# Editing an antibody Fv against a Streptomyces acyl carrier protein

Target, acyl carrier protein from Streptomyces: MDNTYERLVDILTDKFEIPAAHIDPQATLGELELDSLSAVELFVTLQDHYDVELDDSYASPDTSLETLASLVGTQLAAVRADRQ

Starting Fv, numbered sequentially along each chain: VH: QVQLQQSDAELVKPGASVKISCKASGYTSTYFPIHWAKQKPEQGLEWIGYIDTLIGNTKYNEKFKGKATLTADKSSSTAYMQLNSLTSEDSAVYFCKRGNYDHWGQGTTLTVSS VL: DIQMTQSPASLSVSVGETVTITCRASENINGWLAWYQQKQGKSPQLLVYAASILADGVPSRFSGSGSGTQYSLKINSLQSEDFGSYYCQHNYRSPYTFGGGTRLEIK

In silico complex, binder last:
Amino acid sequence: MDNTYERLVDILTDKFEIPAAHIDPQATLGELELDSLSAVELFVTLQDHYDVELDDSYASPDTSLETLASLVGTQLAAVRADRQ
Amino acid sequence: QVQLQQSDAELVKPGASVKISCKASGYTSTYFPIHWAKQKPEQGLEWIGYIDTLIGNTKYNEKFKGKATLTADKSSSTAYMQLNSLTSEDSAVYFCKRGNYDHWGQGTTLTVSS
Amino acid sequence: DIQMTQSPASLSVSVGETVTITCRASENINGWLAWYQQKQGKSPQLLVYAASILADGVPSRFSGSGSGTQYSLKINSLQSEDFGSYYCQHNYRSPYTFGGGTRLEIK
């Protein structure tokens, strides 16, 4: 359903080497055992990948993957709306 | 450009309720978590809780459960904190802030006096 | 709850001196810590996040460090605009508690 979530999972498994078995929409960055600097790196990676602005103030151990995917999707939709 | 504008200071009587607003404006702030904190004079800051304005999830400091209720209106990009059963111990400046590390609102002074 | 013990509670120093403020967490917080500056009558403003990342626009004389349970904010060559209150806050696990604050005063 959410193309953004699928791409987020790919980045987590490929770049951050997080086991796919630990990944689901409700998993939080803390549950995936990301420390603060790794979480900031994840946000930078997502900004570069989608060419959108993300605020790394969402880099929190309580941030779920579905929240992060929704954040990216919202920013991407806003960019597309501005181009029309 | 990102701005959090809080509602005006309130003077209320004990036992009343108050609803403090926090309106987000700017390109990216509309759907981020809004955190709330309390600061009494000569005392430090206390974290009250947050609401995720994107999916509506809330989290509270147990100390403030029953005292504070956090809500949001996505269409107006506004978060709210309702404080109930007010006492003089609730007199403080209340702040909202976006995300974990970013912009703070200007603060709303609540004075509870008889 | 994770308790944040901040020290010193107050400090009198002169312009040009170097200051270190510390926060100790009651549990490992894995670098999930921020430092804020608050001037009297104003909202707090972010200085450092993720323990060591300087926020945009913050002068390089500020730096954060630490890991596990021990964290520090250092201000090199203190300037007159640096006086005010400083707070640490963790965001590792709810509730996101603050340190008790450090009032930095001119000597």
């Amino acid at each position: 359903m959410d193309n953004t979530y699928e791409r987020l999972v790919d980045i987590l498994t490929d770049k951050f080497e997080i086991p796919a078995a630990h990944i689901d929409p409700q998993a939080t960055l803390g549950e995936l055992e990301l420390d603060s600097l790794s979480a900031v790196e994840l946000f930078v990676t997502l900004q570069d990948h989608y060419d959108v602005e993300l605020d790394d103030s969402y880099a929190s151990p309580d941030t779920s993957l579905e929240t992060l995917a929704s954040l990216v999707g919202t920013q991407l939709a806003a960019v597309r709306a501005d181009r029309q | 450009q990102v701005q959090l504008q809080q509602s005006d200071a309130e003077l209320v009587k004990p036992g009343a309720s108050v609803k403090i607003s926090c309106k987000a404006s700017g390109y990216t702030s509309t759907y981020f978590p809004i955190h709330w904190a309390k600061q009494k004079p000569e005392q430090g800051l206390e974290w009250i809780g947050y609401i995720d304005t994107l999916i509506g999830n809330t989290k509270y400091n147990e100390k403030f459960k029953g005292k504070a209720t956090l809500t949001a209106d996505k269409s107006s990009s506004t978060a709210y904190m309702q404080l109930n059963s007010l006492t003089s111990e609730d007199s403080a400046v209340y702040f909202c802030k976006r995300g974990n590390y970013d912009h703070w609102g200007q603060g709303t002074t609540l004075t509870v006096s008889s | 709850d994770i308790q944040m013990t901040q020290s010193p509670a107050s400090l009198s120093v002169s312009v040009g001196e170097t200051v270190t403020i510390t926060c100790r967490a009651s549990e490992n917080i894995n670098g999930w810590l921020a430092w804020y500056q608050q001037k009297q009558g104003k909202s707090p403003q972010l200085l450092v996040y993720a323990a060591s990342i300087l926020a945009d626009g913050v002068p390089s004389r500020f730096s954060g460090s630490g890991s596990g349970t021990q964290y520090s904010l250092k201000i090199n060559s203190l300037q007159s605009e640096d006086f005010g209150s400083y707070y640490c806050q963790h965001n590792y696990r709810s509730p996101y508690t603050f340190g008790g604050g450090t009032r930095l005063e001119i000597k």

Every structure and binding outcome here was computed, and none was measured.

## VL and the target's central surface

Round 1 was VL Trp32Met. The CDR-L1 tryptophan lay against target Asp35, Ser36, Ala39, Ala59, Ser60 and Pro61. The predicted consequence for complex formation was a large loss, and the edit was dropped. No reliable binding arrangement emerged. A thin, flexible methionine probably could not replace a broad ring spanning two stretches of the target.

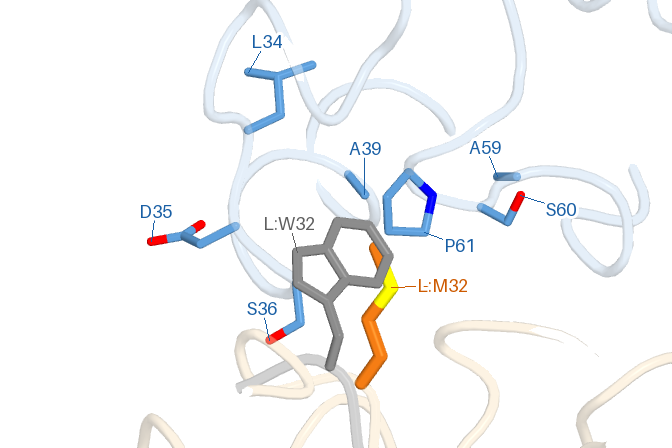
VL Trp32Met near target Asp35, Ser36, Ala39 and Pro61, with the old side chain gray, the new one orange and target residues blue. The close-ups each come from a single predicted structure, whose polar contacts are dashed; some don't hold up in repeat predictions, and the text doesn't count them.

Round 2 was VL Tyr49Arg, at a framework tyrosine that hydrogen-bonded to target Asp56. The edit strengthened the modelled interaction and entered the working design. Arginine formed a salt bridge with Asp56, and this charge pairing apparently outweighed a lost hydrogen bond between the VH Phe32 backbone and target Tyr58.

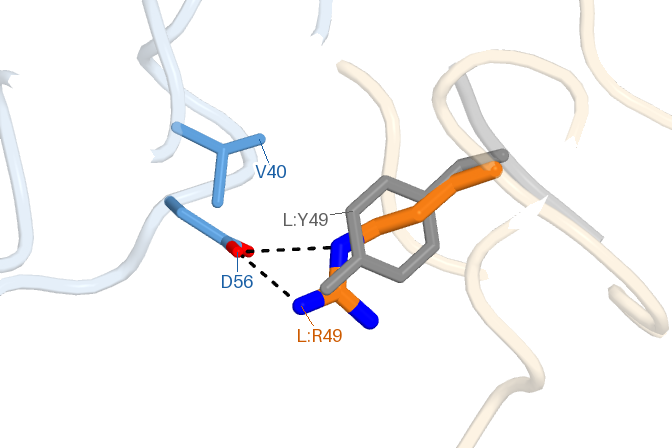
VL Tyr49Arg with target Val40 and Asp56.

Round 3 was VL Ser94Ala, at a CDR-L3 serine with no consistent target contact. The variant came out at about parity in predicted affinity and was not kept. Alanine only grazed target Asp62, so little seemed to depend on this side chain.

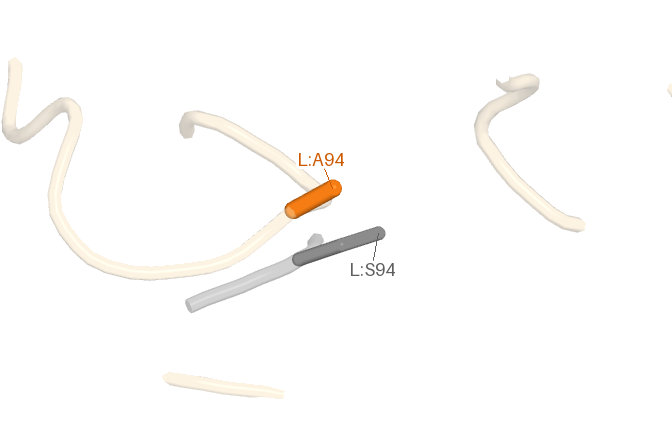
VL Ser94Ala, with no target residue near enough to draw.

## The target's helices

Round 4 was VH Ser29Leu + VH Leu54Gln + VL Ala50Leu. The old residues respectively brushed target Gln75, rested on Ser70 and sat against Ser36. The working design remained by far the better predicted binder, and the variant had no dependable placement on the target. Leucine may have crowded Ser36, but no edit was isolated.

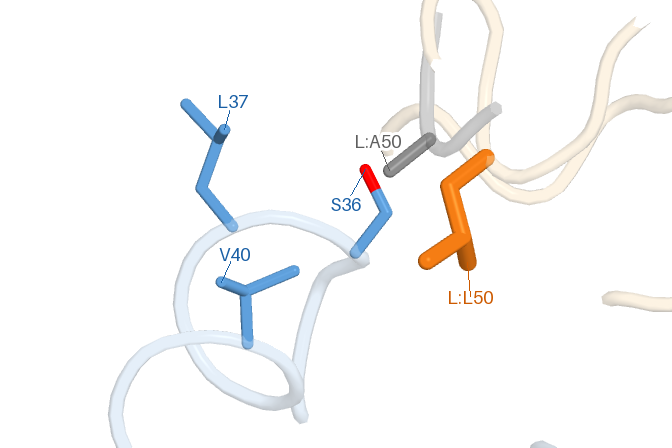
VL Ala50Leu with target Ser36, Leu37 and Val40.

Round 5 was VH Leu54His + VL Ser94Ala, replacing the CDR-H2 leucine on target Ser70 and the uninvolved serine. The computed effect on complex formation was a gain, and both were kept. Histidine hydrogen-bonded to Ser70 and packed against Leu71, while alanine again skimmed Asp62. Since Ser94Ala alone had been neutral, the likely source was histidine, whose ring offers both polar and nonpolar contact.

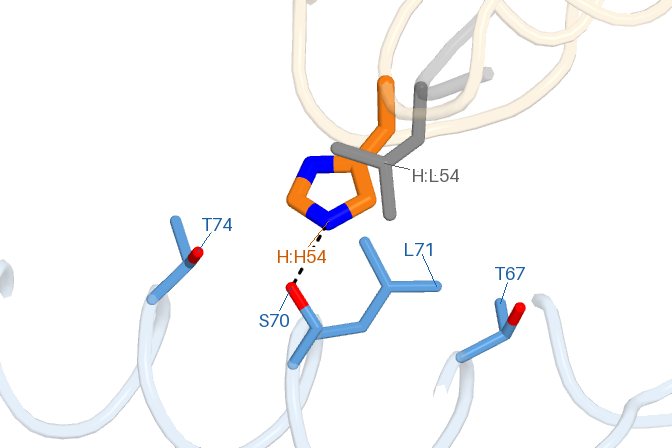
VH Leu54His with target Thr67, Ser70, Leu71 and Thr74.

## CDR-H3, CDR-L3 and the Asp55 to Asp62 loop

Round 6 was VH Tyr101Arg, at a CDR-H3 tyrosine lying against target Ser57. It greatly weakened the predicted interaction and was discarded. Arginine touched Asp56 and Ser57 and formed a salt bridge with Asp56, but neighbouring contacts shifted. Despite some new ones, VH Asn100 lost its main-chain hydrogen bond to Ser57, and VH Phe32 its packing on Asp55 and Tyr58. Another charge at an aspartate already paired with VL Arg49 probably could not repay that disruption.

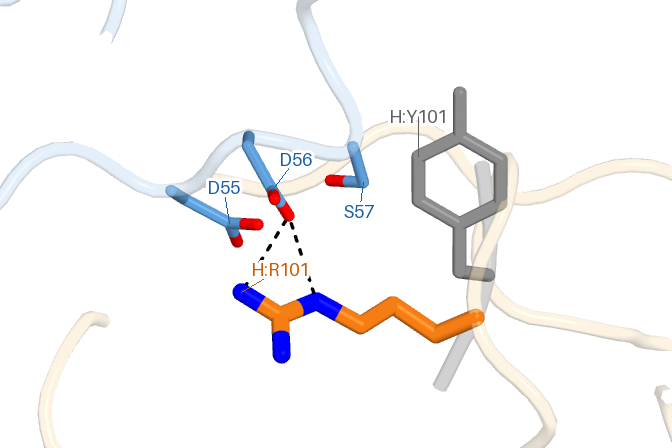
VH Tyr101Arg with target Asp55, Asp56 and Ser57.

Round 7 was VH Asn100Ala. The asparagine hydrogen-bonded to the backbone of target Ser57, Tyr58 and Ala59, and also paired with Ser57 through its own backbone. Predicted affinity fell steeply, and the asparagine stayed. Alanine retained only the main-chain pairing, and VH His54 slipped off Leu71. The side-chain amide had probably anchored the loop by satisfying its exposed peptide groups.

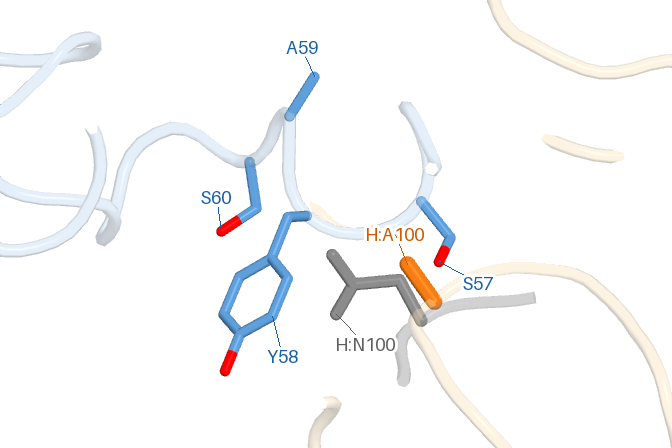
VH Asn100Ala with target Ser57, Tyr58, Ala59 and Ser60.

Round 8 was VH Gly99Asp + VL Asn91His + VL Tyr92Phe. The glycine grazed target Ser57, the asparagine grazed Ala59 through Pro61, and the tyrosine packed against Pro61. The working design was predicted to bind far better and was retained. Asp99 met Tyr58, His91 stayed peripheral and Phe92 kept Pro61, while VH Phe32 lost Asp55 and VH His54 lost Leu71. A carboxylate near an acidic loop was a plausible but unproven cause.

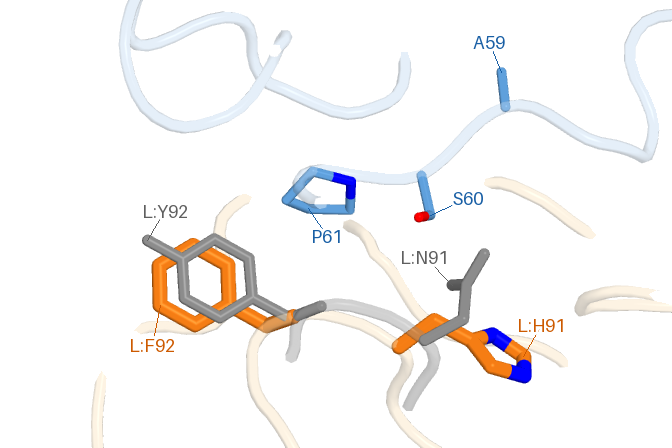
VL Tyr92Phe + VL Asn91His with target Ala59, Ser60 and Pro61.

## The Thr67 to Thr74 helix and the region around Pro61

Round 9 was VH Tyr31Asn + VH His54Phe + VL Asn91Leu. Tyr31 rested on target Thr74, His54 engaged Ser70 and Leu71, and Asn91 brushed Ala59 through Pro61. The predicted result for complex formation was a loss, and none was kept. Asn31 only skimmed the helix, Phe54 packed without the hydrogen bond, and Leu91 remained marginal. The weaker helix contacts may have outweighed gains elsewhere, including a salt bridge from VH Lys59 to target Asp62.

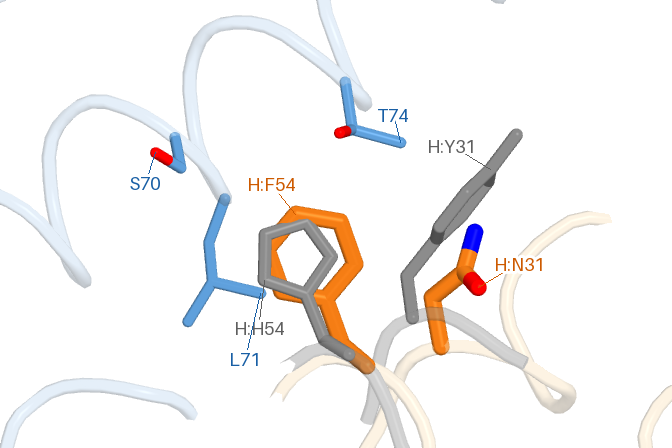
VH His54Phe + VH Tyr31Asn with target Ser70, Leu71 and Thr74.

Round 10 was VL Tyr96Thr, at a tyrosine hydrogen-bonded to target Asp62. It weakened the modelled interaction and was set aside. Threonine made no lasting contact, presumably because its hydroxyl could not reach as far.

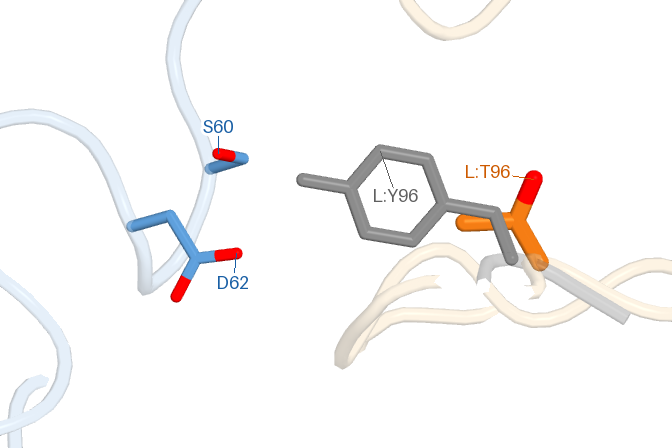
VL Tyr96Thr with target Ser60 and Asp62.

Round 11 was VH Ile55Leu + VL Asn91Tyr + VL Arg93Tyr. The isoleucine sat against target Thr67, while the VL residues lightly touched Ala59 through Pro61 and Asp62, respectively. The variant gained predicted affinity and became the working design. Tyr93 packed against Pro61 and Asp62, Tyr91 stayed peripheral, and Leu55 had no stable contact. Among other shifts, VH Tyr101 gained a hydrogen bond to Asp56, and VH His54 lost its helix contacts. An aromatic ring against proline could have helped, though the credit could not be divided.

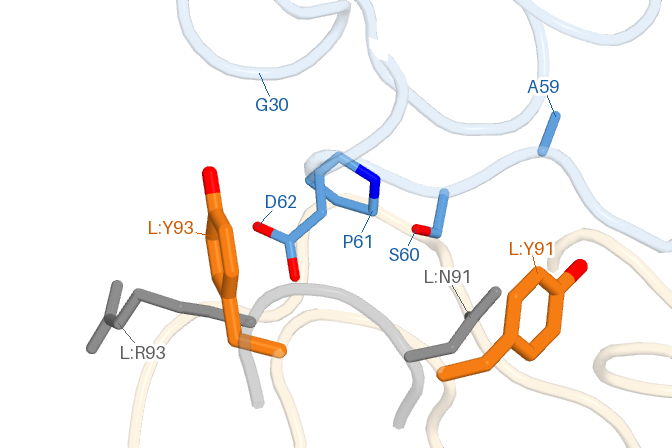
VL Asn91Tyr + VL Arg93Tyr with target Ala59, Ser60, Pro61 and Asp62.

Round 12 was VL Tyr92Ser, at the other tyrosine lying on target Pro61. The working design was outperformed in predicted binding, and serine was carried forward. It only brushed Ser60 and Pro61, so the contacts did not explain the gain.

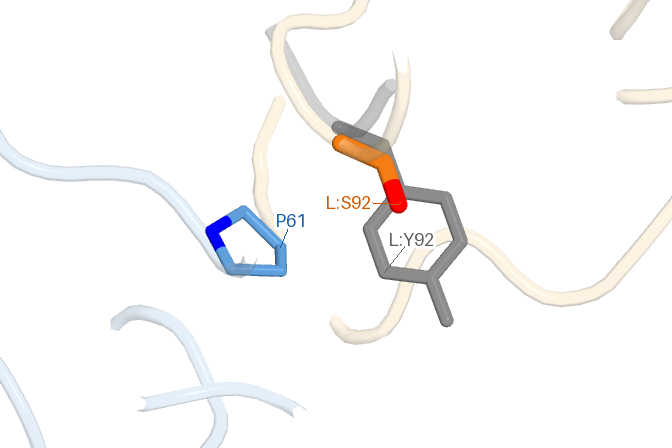
VL Tyr92Ser with target Pro61.

## Around Ser36 and Ser57

Round 13 was VH Gly99Phe + VL Ala50Val, replacing small residues beside target Ser57 and Ser36, respectively. The computed consequence for complex formation was a large loss, and both were dropped. No trustworthy complex was obtained. Crowding would fit the earlier enlargements at both positions, but neither was ever edited alone.

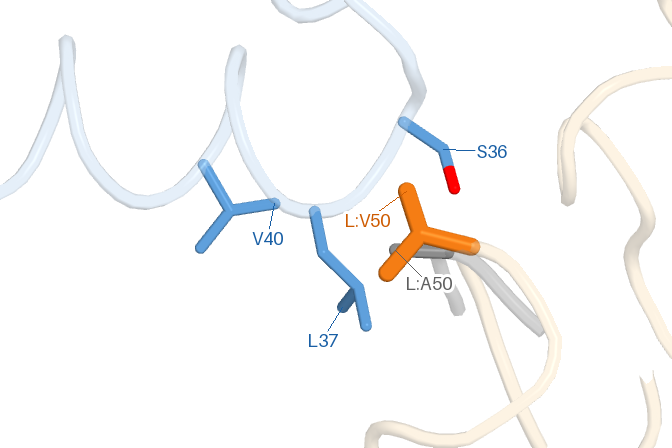
VL Ala50Val with target Ser36, Leu37 and Val40.

Round 14 was VH Leu55Tyr + VH Tyr101Phe + VL Ile53Thr. Leu55 by then rested on target Thr67, Tyr101 hydrogen-bonded to Asp56 and the Ser57 backbone, and Ile53 packed against Leu37 and Val40. The set greatly weakened the predicted interaction and was not adopted. Tyr55 lost contact, Phe101 packed without hydrogen bonds, and Thr53 hardly reached the hydrophobic pair. VL Tyr93 also left Pro61 and Asp62, although VL Tyr96 regained Asp62. Any of these losses could have contributed.

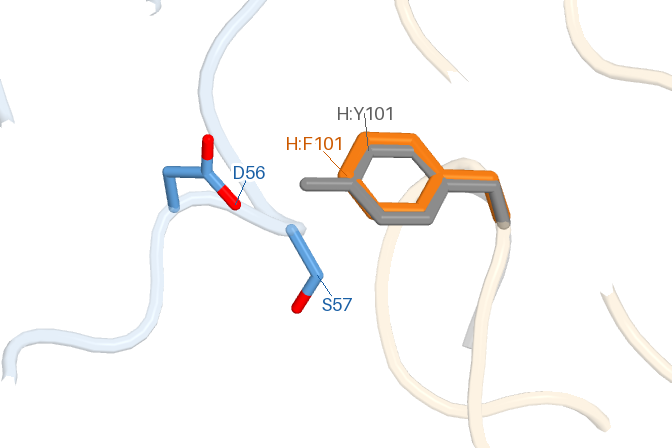
VH Tyr101Phe with target Asp56 and Ser57.

Round 15 was VL Gly31Thr, at a glycine whose backbone hydrogen-bonded to target Ser36. Predicted affinity dropped sharply, and glycine stayed. Threonine kept that bond and added others to Ser36, so the contacts did not account for the loss. A branched side chain may have strained a backbone shape suited to glycine.

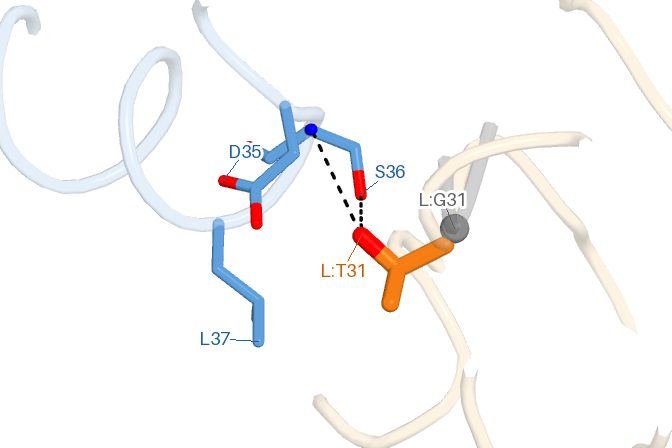
VL Gly31Thr with target Asp35, Ser36 and Leu37.

Round 16 was VL Asn30Thr. The asparagine lay against target Asp35 and paired backbone to backbone with Ser36. The variant roughly matched the working design in predicted binding and was not kept. Threonine preserved both contacts, suggesting that the amide was dispensable.

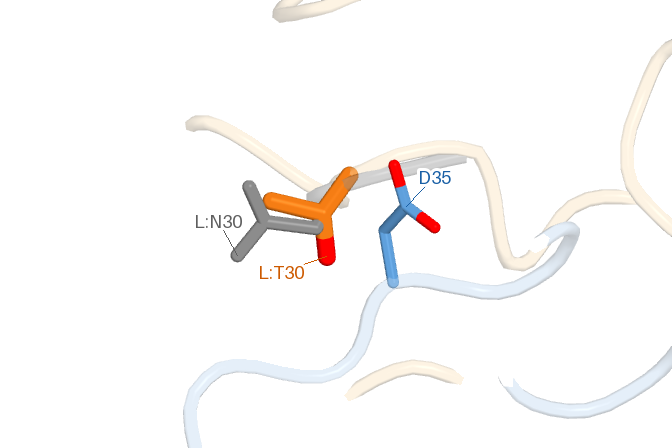
VL Asn30Thr with target Asp35.

## What the target wants from a binder

The best design came from round 12 and was predicted to bind far better than the start, with a confidently modelled interface. It carried VH Leu54His + Ile55Leu and VL Tyr49Arg + Asn91Tyr + Tyr92Ser + Arg93Tyr + Ser94Ala.

Its sequence: VH: QVQLQQSDAELVKPGASVKISCKASGYTSTYFPIHWAKQKPEQGLEWIGYIDTHLGNTKYNEKFKGKATLTADKSSSTAYMQLNSLTSEDSAVYFCKRGNYDHWGQGTTLTVSS VL: DIQMTQSPASLSVSVGETVTITCRASENINGWLAWYQQKQGKSPQLLVRAASILADGVPSRFSGSGSGTQYSLKINSLQSEDFGSYYCQHYSYAPYTFGGGTRLEIK

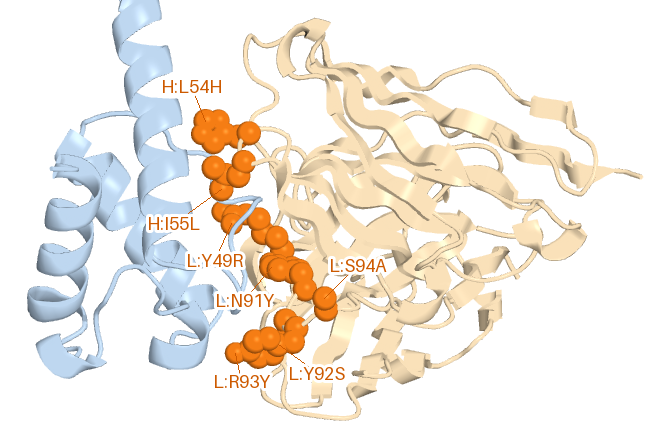
The final complex, with the target pale blue, the binder pale orange and the side chains changed from the start as orange spheres.

The predictions favored a broad aromatic at VL Trp32, bridging the target's Ser36 helix and Pro61 loop. That loop wanted hydrogen-bonding side chains at VH Asn100 and Tyr101, and a positive charge at VL Arg49 for Asp56. VH Arg98 paired with Asp55 in both the starting and final models. Tyrosine was preferred over threonine at VL 96, although its bond to Asp62 came and went.

Combined edits gave weaker support for an aromatic at VL 93, a hydrophobic VL Ile53 against Leu37 and Val40, and VH Tyr31 and His54 along the Leu71 helix. Small side chains were accommodated at VL 92 and 94, as was threonine at VL 30.

The predictions argued against replacing VL Gly31 with a branched residue, putting arginine at VH 101 and, less certainly, enlarging VL Ala50 or VH Gly99. An added hydrogen bond or salt bridge did not by itself ensure better predicted binding.